Engineer: The target is a Halobacteria protein annotated as pyrrolo-quinoline quinone, possibly just one domain of it.

Its sequence is: MLTISGETHTLRHSIGDVLETEEIILVKLNPESGEYDSRNVLGFDPTGTKVWESEVPEKDTRHTFSGIALRDGEIIGRSWNNHWYAIDPETGALDDRGFAGK

The starting binder is a nanobody: QLQLQESGPGLVKPSETLSLTCTVSGGPVRTRGYSWGWIRQPPGKGLEWIGHILYLGTTVYNPSLENRVTISVDTSKNQFSLKLSSVTAADTAVYYCARSKGFNVDNLEIDVRGQGTLVTVSS

Where does it sit?

Analyst: Numbering each chain sequentially, it covers mainly target Met1 to Ile4 and Ile15 to Glu22, pairing with strand backbone through its CDR2 and CDR3 loops. All structures and binding effects here are computed, not measured.

Engineer: How would you categorise binder mutation Thr59Arg: affinity-enhancing, affinity-reducing or affinity-neutral?

Analyst: Affinity-neutral, as predicted, so Thr59 stays. Either residue makes a backbone-to-backbone hydrogen bond with target Thr3, which probably explains why the side chain matters little.

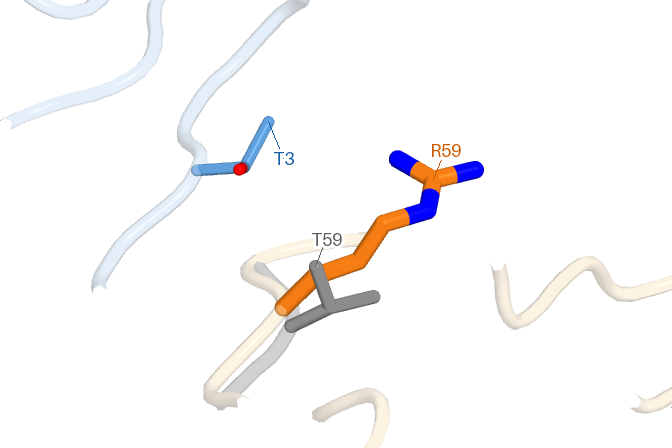
Thr59Arg beside target Thr3, with the old side chain gray, the new one orange and the target blue. Only one of the repeated predictions is pictured each time, with dashes for its possible hydrogen bonds; the discussion ignores those that don't recur across predictions.

Engineer: If Tyr61Ile is made, does binding suffer?

Analyst: No, predicted binding improves greatly, making this the best design so far. Both residues pair with the backbone of target Met1 and pack against it, while binder Val60 gains contact with target Val18. A smaller aliphatic side chain may let this stretch settle better.

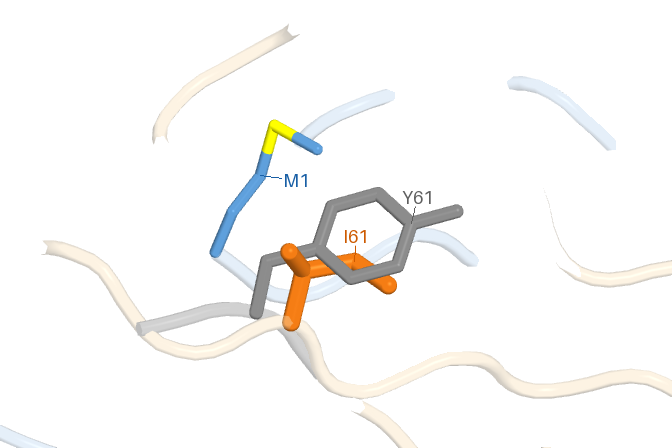
Tyr61Ile beside target Met1.

Engineer: Tighter or looser binding after Phe103Tyr?

Analyst: Looser in the model, so Phe103 stays. The backbone bond to target Val18 survives, but the ring's packing shifts from Val18 to Leu19, and binder Val60 also loses Val18. The added hydroxyl may suit that nonpolar spot poorly.

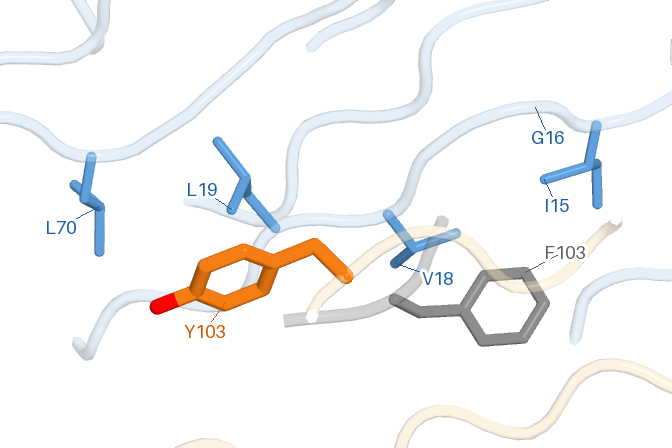
Phe103Tyr with target Ile15, Val18 and Leu19.

Engineer: Where does the mutant with Arg32Glu, Leu56Met, Thr59Glu and Asp106Gly land relative to the best design so far?

Analyst: Below it in predicted binding. Binder Arg32 rests against target Glu22, and glutamate there brings like charges together. Met56 keeps target Glu20 but loses Ile25, Glu59 keeps its backbone bond, and Gly106 gives up a faint contact with target Asn30. Repulsion is plausible, but no mutation is isolated.

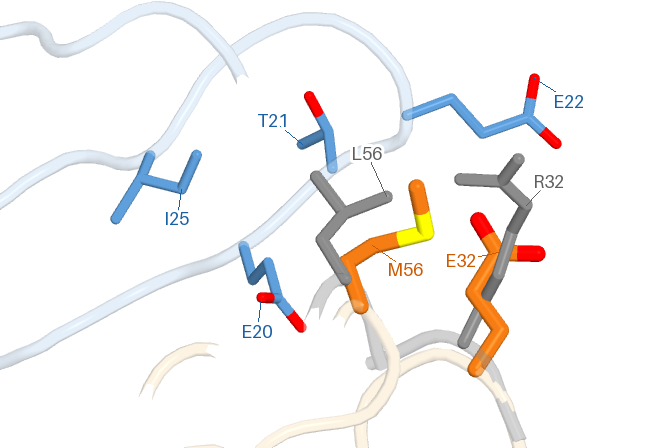
Leu56Met and Arg32Glu with target Glu20, Glu22 and Ile25.

Engineer: How would you categorise Leu54Arg, Tyr55Thr, Leu56His and Gly102Asp together?

Analyst: Strongly affinity-reducing, by prediction. The original residues at 54 to 56 all engage target Glu20, and Gly102 grazes target Val18 and Leu19. The mutant cannot be placed reliably, so its contacts are unknown.

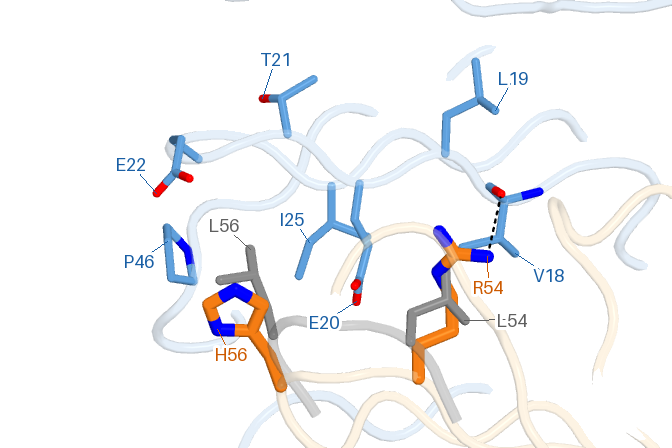
Leu54Arg and Leu56His with target Val18, Glu20 and Ile25.

Engineer: Would binding suffer with Leu54Ile?

Analyst: Yes, it is predicted to suffer badly. Both isomers pack against target Val18 and Glu20. Binder Val60 loses target Val18, yet binder Thr58 and Asp106 gain contacts. Branching next to the backbone may fit poorly, but the contacts don't explain so large a drop.

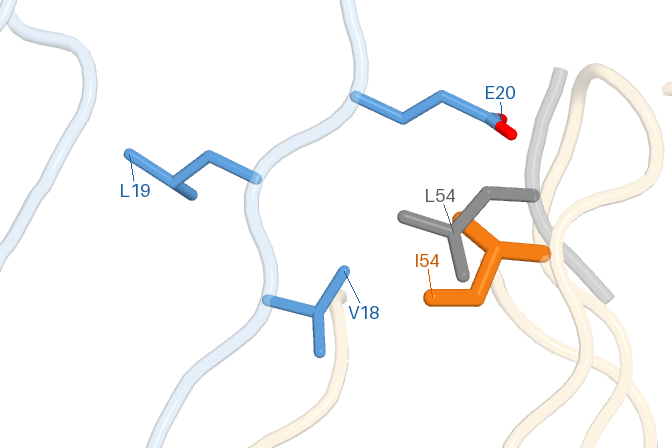
Leu54Ile with target Val18, Leu19 and Glu20.

Engineer: Tighter or looser after Arg32Trp, Leu54Asn, Thr58Gln and Ile61Met?

Analyst: Much looser, the prediction says. The replaced residues touch target Glu22, Val18, Glu20 and Met1, so much of the interface changes at once. No trustworthy arrangement emerges to show which change matters.

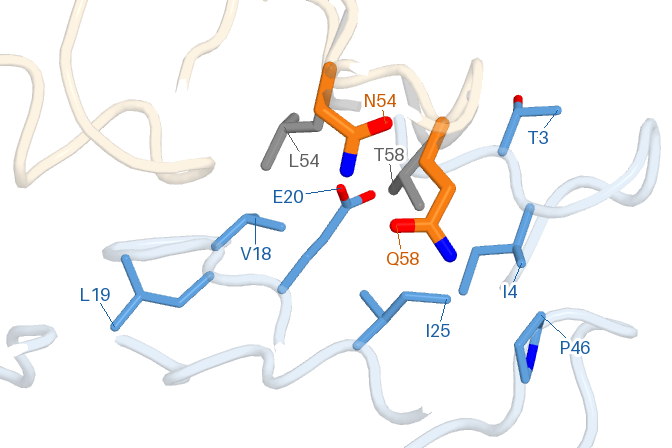
Thr58Gln and Leu54Asn, overlaid on the earlier design's pose, with target Ile4, Val18 and Glu20.

Engineer: Where does the mutant with Tyr55Arg, Thr58Ser, Thr59Asp and Phe103Gln land?

Analyst: Far below the best design so far in computed binding. The original residues hydrogen-bond to target Glu20, Thr3 and Val18, while the mutant's placement is uncertain. Removing the ring that lies against target Val18 could contribute.

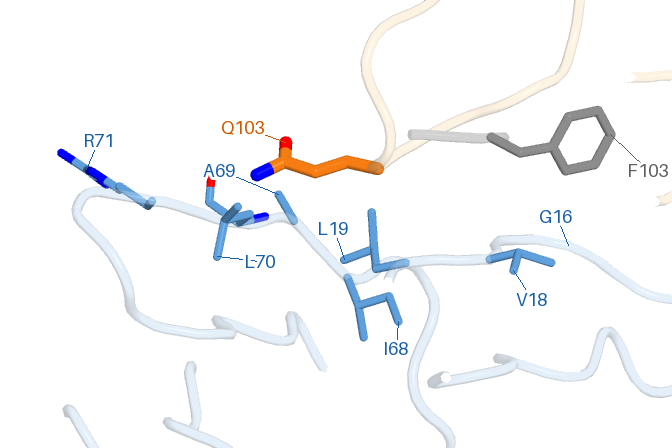
Phe103Gln, overlaid on the earlier design's pose, with target Gly16, Val18 and Leu19.

Engineer: Which category does Leu54Phe fall into?

Analyst: Affinity-enhancing in the model, and it is carried forward. Like leucine, phenylalanine lies against target Val18 and Glu20, and its broad ring may cover them better. Binder Arg32 also gains a salt bridge to target Glu22, and binder Leu56 reaches target Pro46.

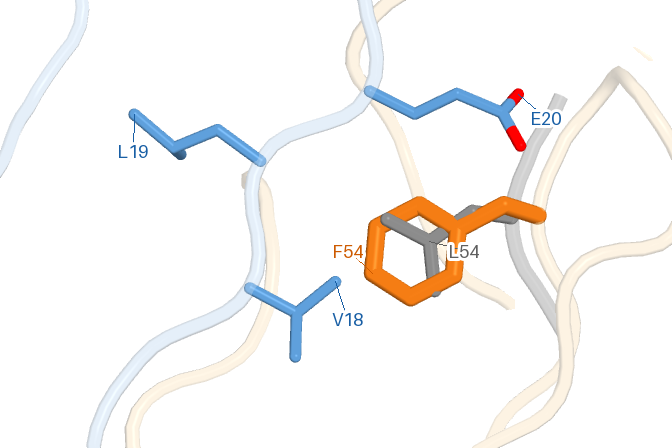
Leu54Phe with target Val18, Leu19 and Glu20.

Engineer: If Pro28Ser, Ile61Tyr, Lys101Glu and Phe103Leu are made, does binding suffer?

Analyst: No, it is expected to hold steady, and the set is not kept. Ser28, like the proline, has no stable contact, and Glu101 now brushes target Leu70. Tyr61 retains target Met1, while Leu103 retains target Val18 but loses Ile15. Since tyrosine at 61 fares much worse than isoleucine in the direct comparison, other changes may compensate here.

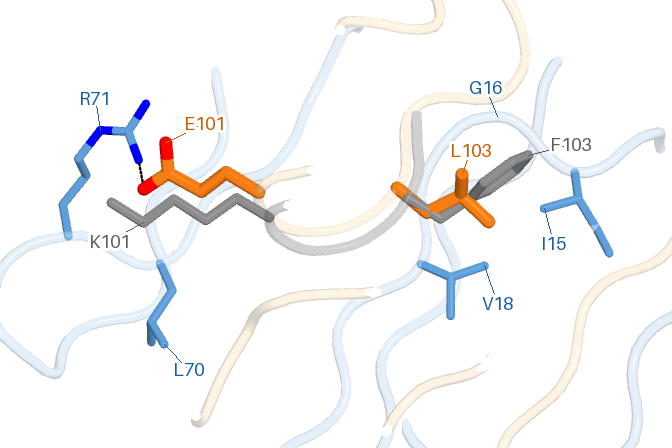
Phe103Leu and Lys101Glu with target Ile15, Val18 and Leu70.

Engineer: Tighter or looser after Phe54Ser, Tyr55Lys, Leu56Tyr and Asn104Gln?

Analyst: Far looser, as modelled. Ser54 trades the ring's packing for a hydrogen bond to target Glu20, while positions 55 and 56 lose their backbone bonds to it. Gln104 loses the hydrogen bond to target Asp17, and binder Arg32 its salt bridge. These losses probably add up.

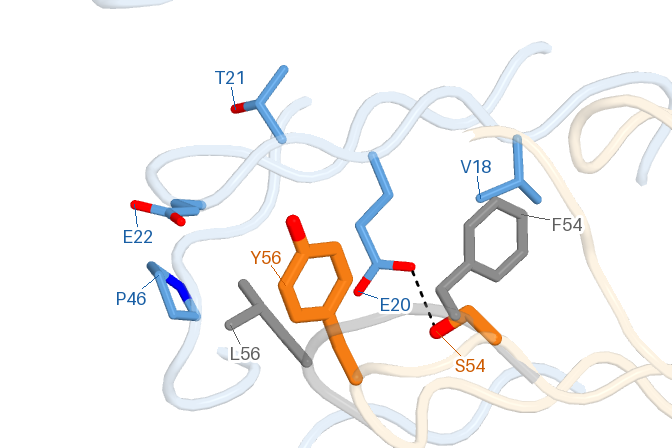
Leu56Tyr and Phe54Ser with target Val18, Glu20 and Glu22.

Engineer: Where does the mutant with Trp36Leu, Leu56Gln, Lys101Glu and Glu109Asp land against the best design so far?

Analyst: Above it in predicted binding, so all four are kept. Gln56 preserves leucine's contacts with target Glu20 and Pro46, and its amide adds hydrogen bonds to the backbone of target Thr21 and Glu22. Glu101 only skims target Leu19, and positions 36 and 109 make no lasting contact. Binder Thr58 swaps its bond to target Glu20 for packing against Ile4. The glutamine is a plausible contributor, but is not tested alone.

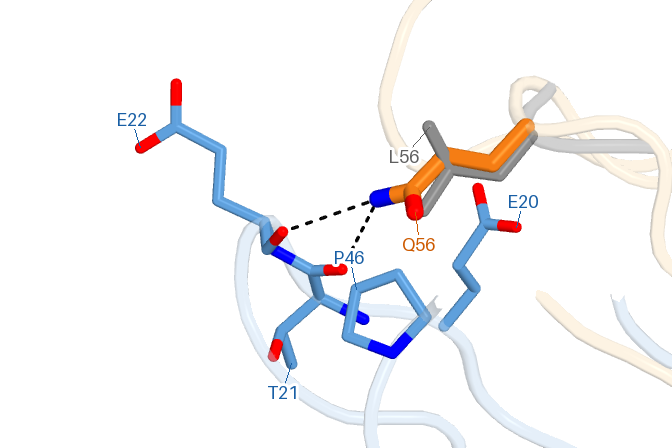
Leu56Gln with target Glu20, Thr21, Glu22 and Pro46.

Engineer: How would you categorise Pro28Ser, Phe54Asn, Gln56Leu and Ile61Tyr together?

Analyst: Predicted to be strongly affinity-reducing. Pro28 has no regular target partner, but the set also removes the ring against target Val18, the amide bonded to target Thr21 and Glu22, and the isoleucine beside target Met1. Without a dependable pose, their roles cannot be separated.

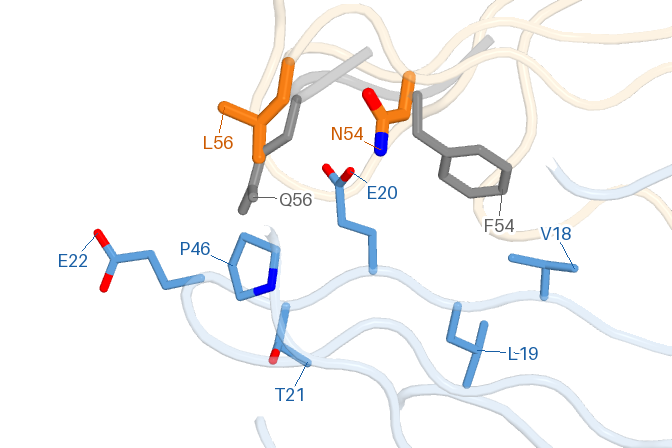
Gln56Leu and Phe54Asn, overlaid on the earlier design's pose, with target Val18, Glu20 and Glu22.

Engineer: Would binding suffer with Val60Phe?

Analyst: Yes, severely, according to the prediction. Phenylalanine keeps valine's contacts with target Ile15 and Val18 and adds Leu2. However, binder Phe103 loses its packing against target Val18, and binder Thr58 against target Ile4. The larger ring may crowd its neighbours.

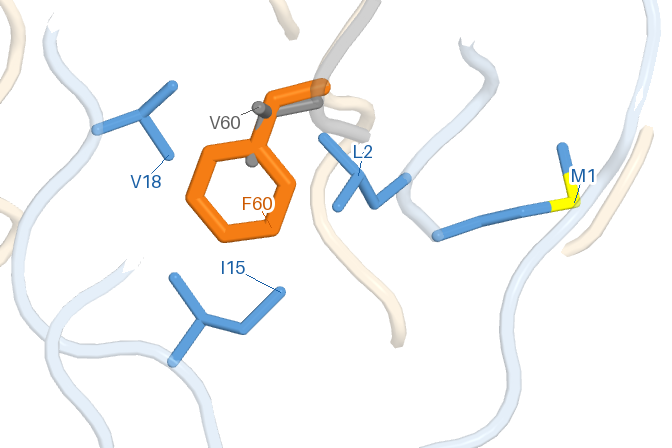
Val60Phe with target Leu2, Ile15 and Val18.

Engineer: Tighter or looser after Phe54Arg?

Analyst: Much looser in the model. Arginine still lies against target Val18 and Glu20, but forms no salt bridge, and binder Arg32, Val60 and Asn104 all lose packing. A charge seems a poor substitute for the ring, even beside an acidic residue.

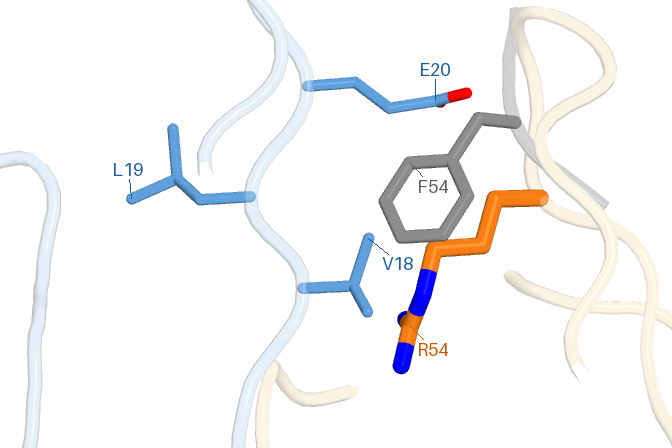
Phe54Arg with target Val18, Leu19 and Glu20.

Engineer: Where does Ile61Leu land relative to the best design so far?

Analyst: On par in predicted binding, so Ile61 stays. Leucine keeps the backbone bond and packing with target Met1, and binder Glu66 gains a hydrogen bond to that residue's backbone. Either aliphatic shape appears to fit.

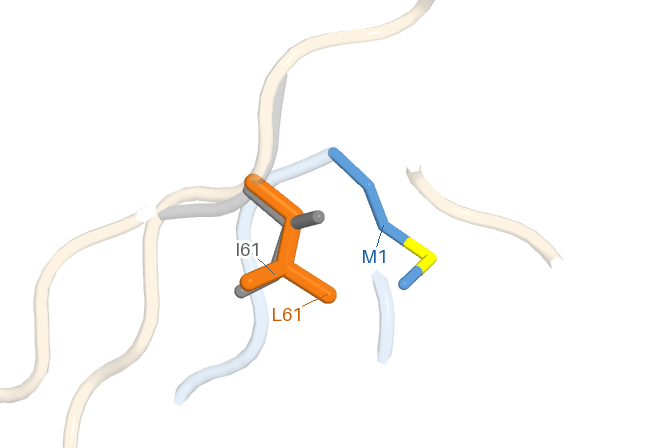
Ile61Leu beside target Met1.

Engineer: Which category does Phe54Leu fall into?

Analyst: Affinity-reducing, by prediction, so Phe54 stays. Leucine keeps target Glu20 but no longer packs against Val18, supporting the idea that the ring spans both better.

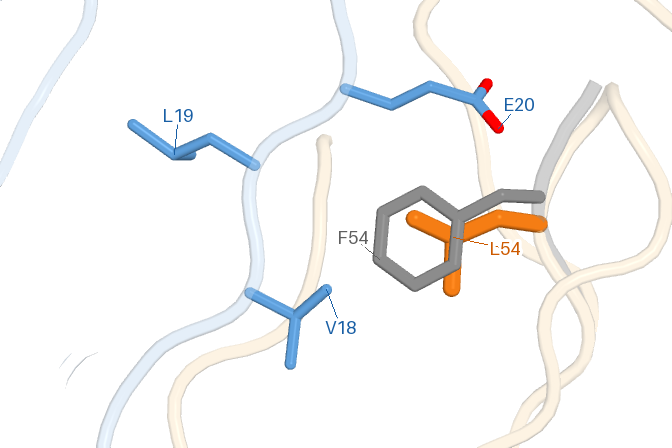
Phe54Leu with target Val18, Leu19 and Glu20.

Engineer: Which design is best overall?

Analyst: The one carrying Trp36Leu, Leu54Phe, Leu56Gln, Tyr61Ile, Lys101Glu and Glu109Asp. It is predicted to bind far better than the start, with a confidently modelled interface.

Its sequence is: QLQLQESGPGLVKPSETLSLTCTVSGGPVRTRGYSLGWIRQPPGKGLEWIGHIFYQGTTVINPSLENRVTISVDTSKNQFSLKLSSVTAADTAVYYCARSEGFNVDNLDIDVRGQGTLVTVSS

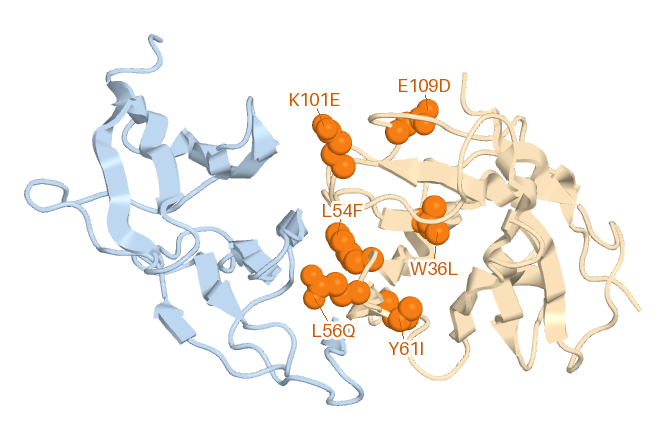
The whole final complex, with the target pale blue, the binder pale orange and side chains that differ from the start as orange spheres.

Engineer: What does this target want from a binder?

Analyst: The predictions favor backbone pairing supported by well-fitted nonpolar side chains. Binder positions 59 and 61 pair with target Thr3 and Met1, and positions 103 and 105 with target Val18 and Gly16. Around target Val18, they favor phenylalanine at 54, a compact valine at 60 and phenylalanine over tyrosine at 103. Beside target Met1, they favor isoleucine or leucine at 61.

For polar contacts, the favored design holds target Glu20 with the backbone of positions 55 and 56, bonds Asn104 to target Asp17, and sets Arg32 and Gln56 by target Glu22. Those side-chain preferences are less certain, since they rest on combined mutations.

The predictions argue against isoleucine or arginine at 54 and a bulky ring at 60, and more tentatively against small polar residues at 54 or an acidic one at 32.